Student: The target is a 4-vinyl reductase from Hyphomicrobiales, possibly just one domain of it. What site does the 65-residue minibinder cover?

Target sequence: MRPAVEIEVDGETGVWTTDGLPMLYIPRHFMLGIHDTVEQALGRERYKDLLSQSGAASAYFWCKQQAEARQLDGVDVFRHYLSRLSDRGWGQFHLENASFEHGTATIRLENSVYVLGRKTEAEQPVCYMFEGFIVGGLTYLAESKGLGFTSVTCREVQCQAQGHGFCRFEAGMTP

Starting binder: GDDDDDDDLGSEKFNIALGAAAFILRNLPDDEADKALAKIAKKLSPRQREAFYRFVDNVREALRQ

Computed backbone of the complex, before any changes:
């Protein structure tokens, strides 16, 4: 099976692009190495906060750009975002629930980049960037549909790195 | 070995350290960044550490723009 993404290469610069964004193809263990090295230098809580803030900003702007380019509404762009993360090899994301009346969403993730390649089980969830990605995407969704929510949170409640069969994220949106 | 220069500045471990430094420099104020960078640099060889701090200086220069 081949990846479900198209890669274009600029003949003059050599830059790869997918979905109009410059991309690169790197081994998973390089991403995990940077993740672990920064966490060891900063401590878990500081690194988690920074990574989730950066991830949320990235996801928000990506969803906004794609919604405009593809004329997608907020729910459809969020599903599209999870699908493109999966297609680009970050892991396999599934939106299992969303209730905008109740301000909740549940996302399942399998084979996260932050899980495969670890030699020992983790005591706590490790997929901090994806908490951020989910917050950013749902923030765009909430704003674009005028839902009146002013706060979006996301917590990984179980992680495949802890020995569970998959990662699960629970997101909340509050006024 | 007889070809250790590839391990000093071309090694994957050194390149990971540079990636971590770039994240730290972009996201943290200088005082906090310096503490984190020192922890990373402590694990590097003397040649690697010298190149590492040149990289840090170059990134900081670029971020002033």
């Amino acid at each position: 099976m081949r990846p479900a993404v198209e890669i274009e290469v600029d003949g003059e610069t050599g830059v790869w692009t997918t979905d109009g964004l410059p991309m690169l193809y790197i081994p998973r263990h390089f991403m995990l190495g940077i993740h672990d090295t920064v966490e060891q230098a900063l401590g878990r809580e500081r690194y988690k906060d920074l990574l989730s803030q950066s991830g949320a900003a990235s996801a928000y702007f990506w969803c906004k750009q794609q919604a405009e380019a593809r004329q997608l509404d907020g729910v459809d762009v969020f599903r599209h975002y999870l699908s493109r993360l999966s297609d680009r090899g970050w892991g396999q994301f599934h939106l299992e629930n969303a209730s905008f009346e109740h301000g909740t969403a549940t996302i399942r993730l399998e084979n996260s980049v932050y899980v495969l390649g670890r030699k020992t089980e983790a005591e706590q969830p490790v997929c901090y960037m994806f908490e951020g990605f989910i917050v950013g995407g749902l923030t765009y969704l909430a704003e674009s549909k005028g839902l009146g929510f002013t706060s979006v949170t996301c917590r990984e409640v179980q992680c495949q790195a802890q020995g569970h069969g998959f990662c699960r994220f629970e997101a909340g949106m509050t006024p | 070995g007889d070809d250790d220069d590839d391990d000093d500045l071309g090694s994957e471990k050194f390149n990971i350290a540079l990636g971590a430094a770039a994240f730290i420099l972009r996201n943290l104020p200088d005082d906090e960044a310096d503490k984190a960078l020192a922890k990373i640099a402590k694990k590097l060889s003397p040649r690697q550490r010298e190149a590492f701090y040149r990289f840090v200086d170059n990134v900081r220069e670029a971020l002033r723009q």

Tutor: A helical surface running from target H29 to S54, where nonpolar residues such as F30, I34, V38, L42 and L50 lie alongside polar H29, Q40 and R46. All structures and binding effects discussed here come from computation, and none is measured. Each variant is made from, and compared with, the best design so far, called the reference.

Student: What does the binder replacement A62->E do?

Tutor: Predicted binding is improved, and this becomes the reference. Position 62, in helix 3, has no steady target contact as either residue, so contacts don't explain the gain.

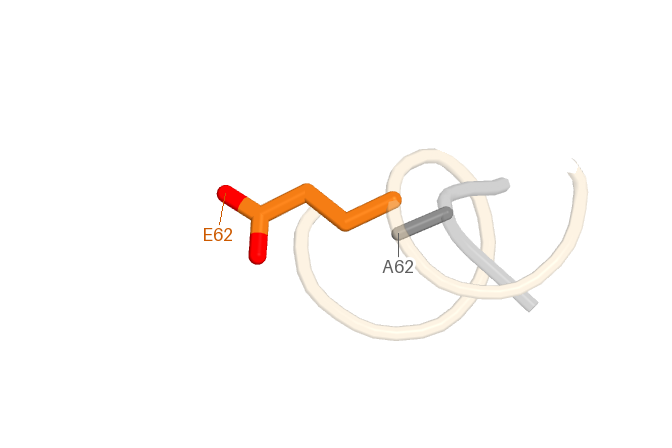
A62->E, with the old side chain gray and the new one orange; target residues, blue in close-ups, are too distant to appear here. In every panel, a dashed line is a polar contact in that particular model; the text follows the consensus of the predictions, so the two can differ.

Student: What about F23->L?

Tutor: That is a predicted loss. In helix 1, F23 rests against target V38, Y47, L50 and L51, whereas leucine only grazes target I34. The smaller side chain probably cannot fill the hydrophobic patch that the ring covers.

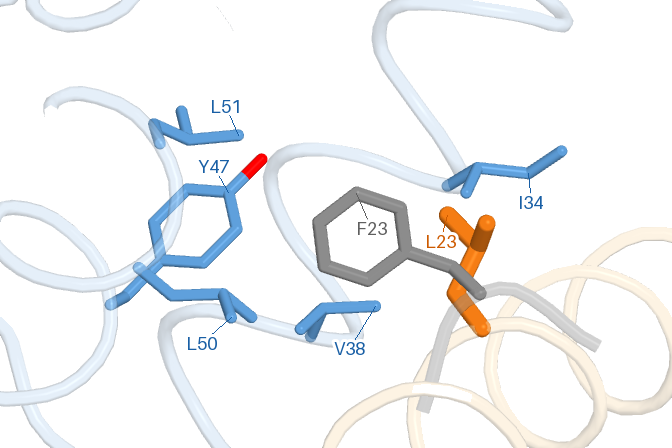
F23->L beside target I34, V38, Y47, L50 and L51.

Student: And L28->A + E50->K + N58->D?

Tutor: The combination is predicted to be helpful and is carried forward. Loop residue L28 lay against target L42 and L50; alanine hardly reaches L50, but binder I24 and A36 now meet target L42. Trimming the loop may let the helices settle closer. Binder positions 50 and 58, in helix 3, make no lasting contact before or after, though no single replacement can be credited.

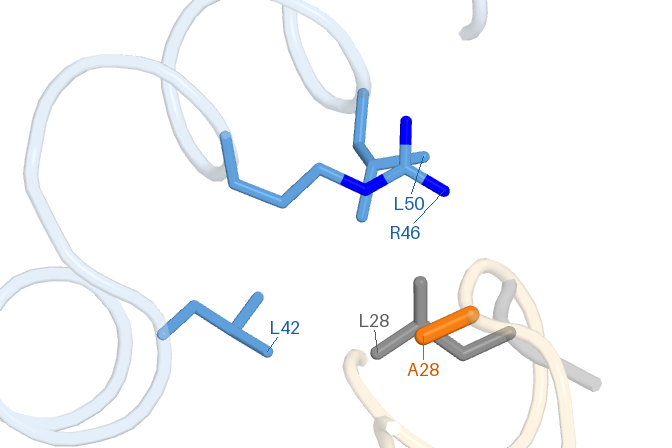
L28->A with target L42, R46 and L50.

Student: How does A20->F fare?

Tutor: Predicted binding is greatly reduced. A20, in helix 1, sits against target T37, and the variant has no reliable bound arrangement. The likely reason is that a gap suited to a methyl group cannot hold a ring.

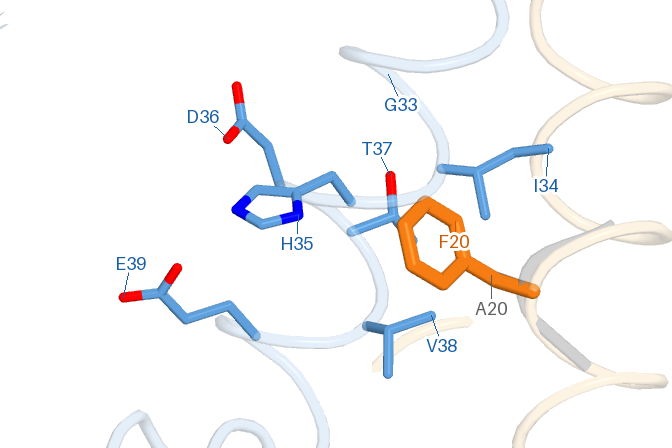
A20->F, overlaid on the reference pose, with target G33 through E39.

Student: What happens with P29->W?

Tutor: It is predicted to be harmful. The loop proline brushes target R46, while tryptophan finds no stable partner. Binder N27 gains contact with target L50, and binder D30 a salt bridge to target R46, so contacts don't readily explain the loss. Proline's rigidity may help shape the loop.

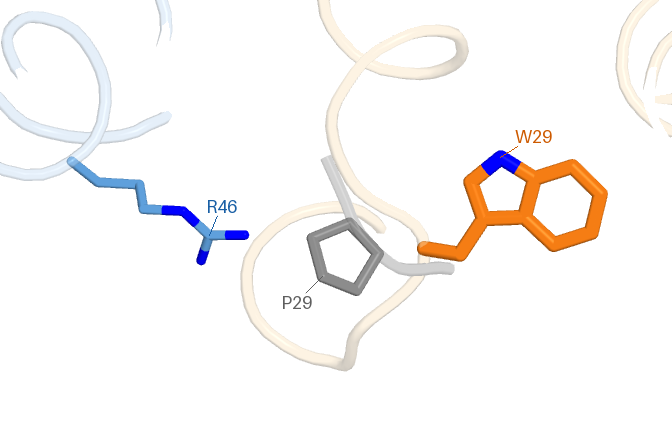
P29->W near target R46.

Student: And E32->Q + K39->I + I40->Y?

Tutor: This brings a large predicted loss. In the reference's helix 2, E32 forms a salt bridge with target R46, K39 hydrogen-bonds to the backbone of target A41, and I40 lies against target T37 and A41. The variant cannot be placed with confidence. Lost charge, a lost hydrogen bond and added bulk could each contribute.

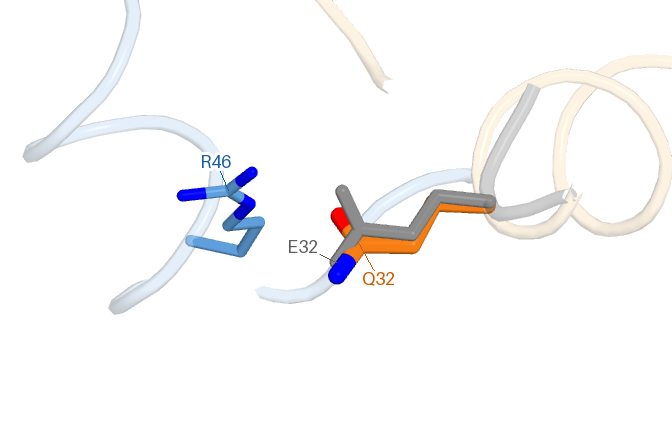
E32->Q, overlaid on the reference pose, with target R46.

Student: What of E12->Y + A20->Y + I40->M?

Tutor: They are predicted to destabilize the complex severely. Helix 1 residue E12 hydrogen-bonded to target H29, and binder A20 and I40 both touched target T37; now no dependable pose emerges. A ring at position 20 is again suspect, but the other replacements may share the blame.

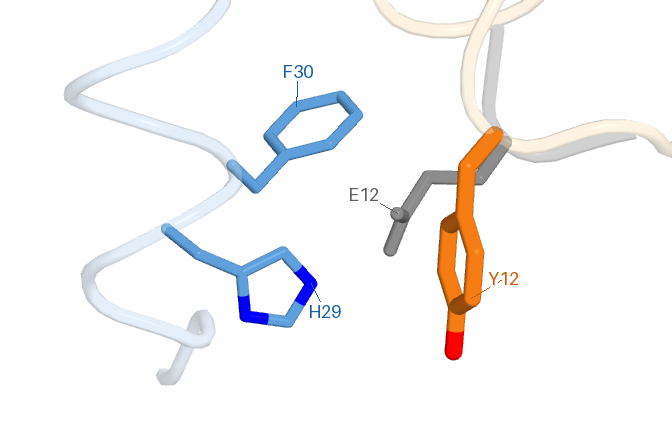
E12->Y, overlaid on the reference pose, with target H29 and F30.

Student: How about E12->D + L25->V?

Tutor: The pair gives a predicted gain and makes the new reference. Aspartate keeps the hydrogen bond to target H29, position 25 in helix 1 has no steady contact either way, and binder E32 now rests against its salt-bridge partner, target R46. A shorter acid may lose less flexibility on binding, but the two effects aren't separated.

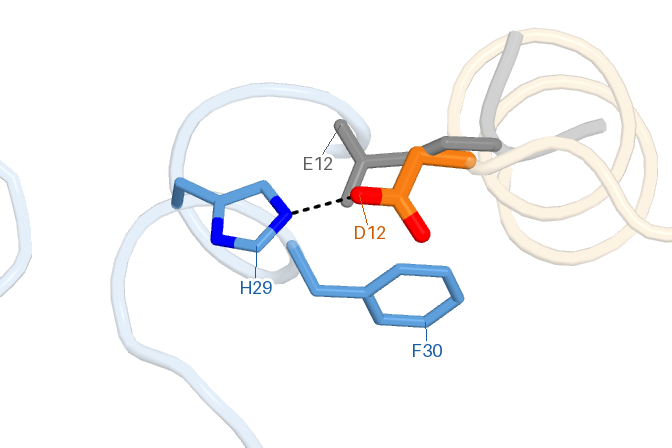
E12->D beside target H29 and F30.

Student: What does A20->Y + A36->L do?

Tutor: Predicted binding is sharply reduced. Binder A20 faced target T37, and A36 in helix 2 nestled against target A41 and L42. With both enlarged, the binder's placement is uncertain, plausibly because the helices can no longer approach the target closely.

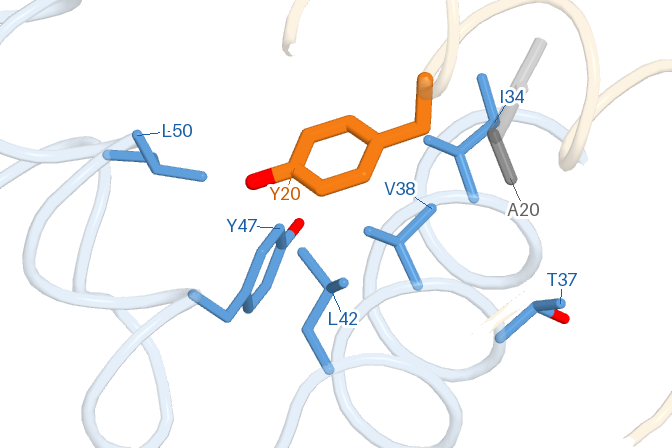
A20->Y with target I34, T37, V38, L42, Y47 and L50.

Student: And I16->T?

Tutor: It is predicted to destabilize the complex. I16, in helix 1, covers target F30, G33 and I34; threonine keeps the latter two but loses F30. A smaller, more polar side chain seems a poorer match for this greasy surface.

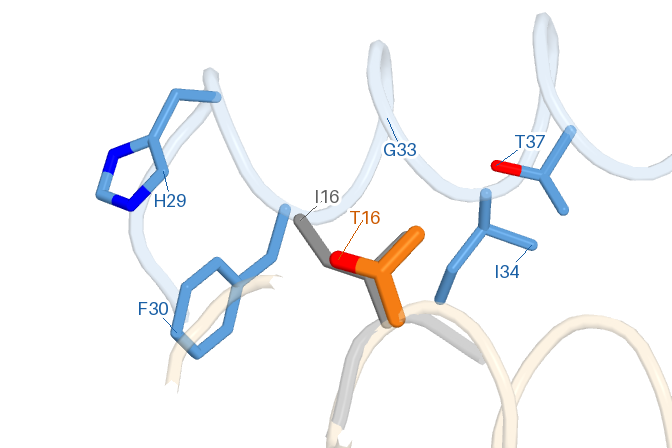
I16->T among target H29, F30, G33, I34 and T37.

Student: What comes of D12->S + A20->V + E32->N?

Tutor: A large predicted loss, with no trustworthy pose. The acids that engaged target H29 and R46 become neutral, and a branched side chain replaces the alanine against target T37. Even valine may be too big there, though this variant doesn't isolate it.

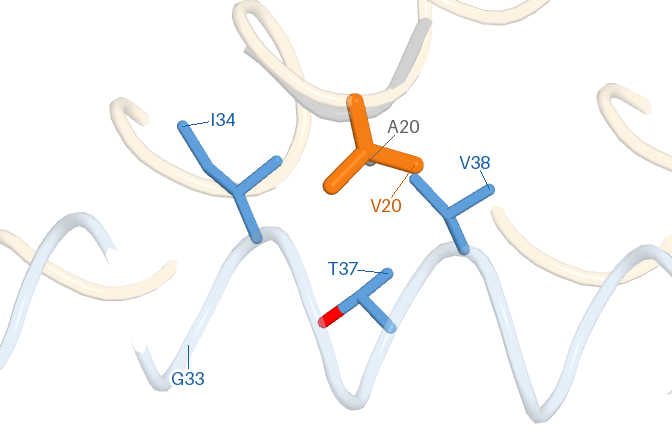
A20->V, overlaid on the reference pose, with target G33, I34, T37 and V38.

Student: And I24->D + E32->Y?

Tutor: That is predicted to be very harmful. I24, in helix 1, contacted target V38 and L42, while binder E32 paired with target R46. No convincing complex remains. Burying a charge among nonpolar residues and removing a salt bridge are both plausible causes.

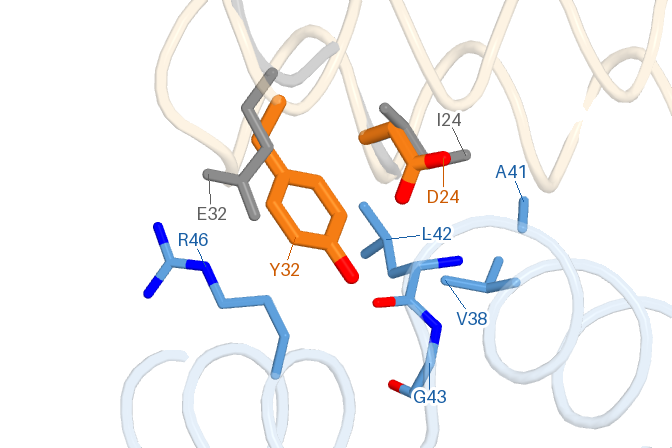
I24->D + E32->Y, overlaid on the reference pose, with target V38, A41, L42, G43 and R46.

Student: How does I16->A + A36->P compare?

Tutor: Predicted binding is much reduced. Alanine at 16 retains only target G33, losing F30 and I34. Proline still touches target A41 and L42, but may distort helix 2: binder K39 shifts its hydrogen bond from the backbone of target A41 to that of Q40. Binder I24 also loses target V38.

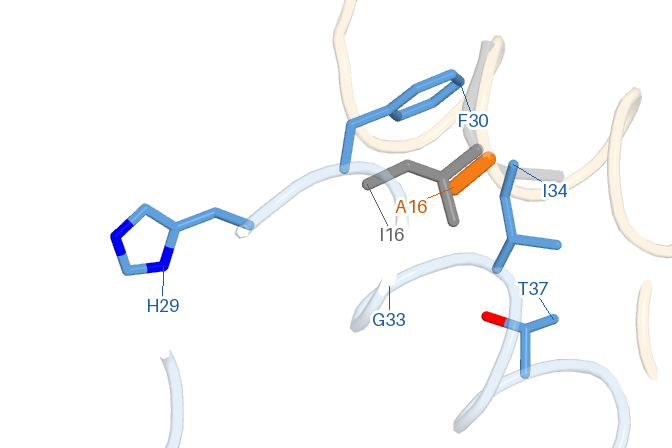
I16->A among target H29, F30, G33, I34 and T37.

Student: What about N15->Q?

Tutor: Predicted binding is essentially unchanged, so the reference keeps N15. Either amide at this helix 1 position leans on target F30, and an added contact between binder D12 and that ring brings no evident benefit.

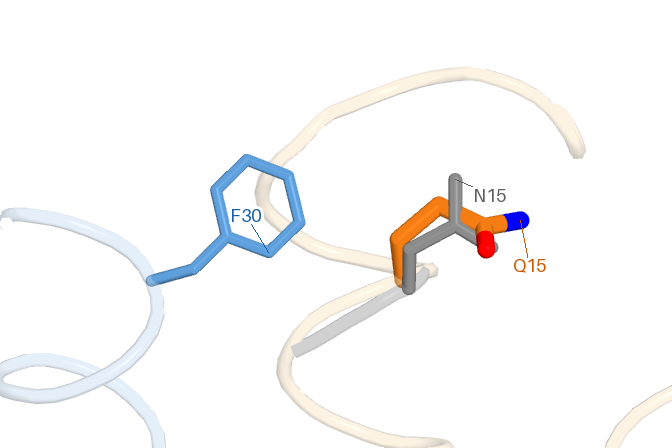
N15->Q beside target F30.

Student: And F23->L + K39->E?

Tutor: Together they give a large predicted loss. Leucine again gives up the ring's contacts, merely skimming target I34 and V38. Glutamate still touches target A41 but cannot donate lysine's hydrogen bond to its backbone. The drop exceeds that of F23->L alone, suggesting that K39 matters, although the reference has changed in between.

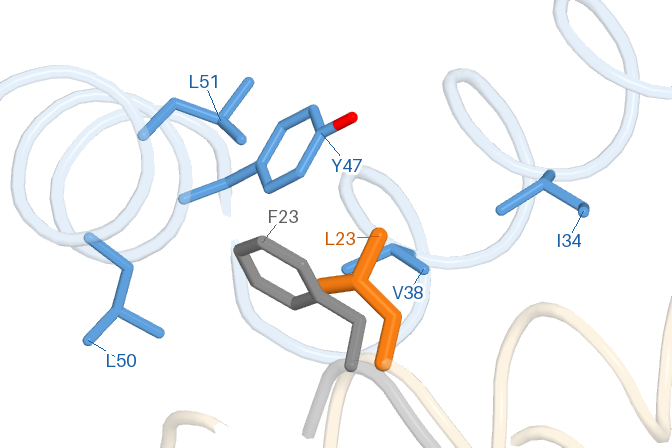
F23->L with target I34, V38, Y47, L50 and L51.

Student: What does A51->G do?

Tutor: It is predicted to stabilize the complex and is kept. Neither residue at this helix 3 position steadily touches the target, so the contacts offer no explanation.

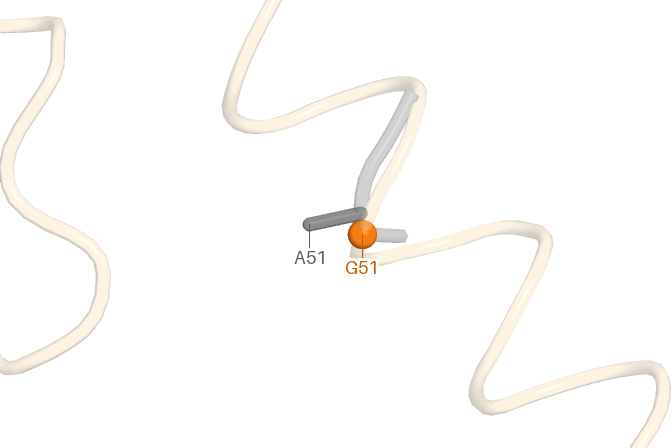
A51->G, with no target residue near enough to draw.

Student: Which design is best overall?

Tutor: The one carrying E12->D + L25->V + L28->A + E50->K + A51->G + N58->D + A62->E. Its predicted binding is greatly improved over the start, and its interface is modelled with confidence.

Final binder: GDDDDDDDLGSDKFNIALGAAAFIVRNAPDDEADKALAKIAKKLSPRQRKGFYRFVDDVREELRQ

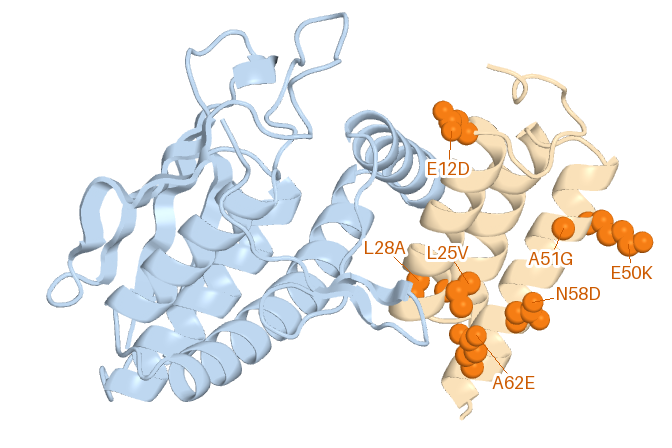
The whole final complex, with the target pale blue, the binder pale orange and side chains that differ from the start as orange spheres.

Student: So what does this target want from a binder?

Tutor: The predictions favor a hydrophobic face on helix 1: I16 against target F30, G33 and I34, aromatic F23 against target V38, Y47, L50 and L51, and I24 against target V38 and L42. They favor alanine at 20, facing target T37, and probably at 36, facing target A41 and L42, with nonpolar binder I40 alongside.

Around that core, the preferred design has an acid at 12 for target H29, an amide at 15 for target F30, E32 for target R46, and lysines at 39 and 43 hydrogen-bonding to the target's A41 backbone and Q40. Positions 12, 24, 32, 36, 39 and 40 change only in combinations, and 43 never does, so their individual needs are less certain.

The predicted gains come with this core intact and changes at its edge or away from it. The predictions argue against bulk at 20 and smaller side chains at 16 or 23, and more tentatively against charge at 24, proline at 36, or losing the polar partners of target R46 and A41.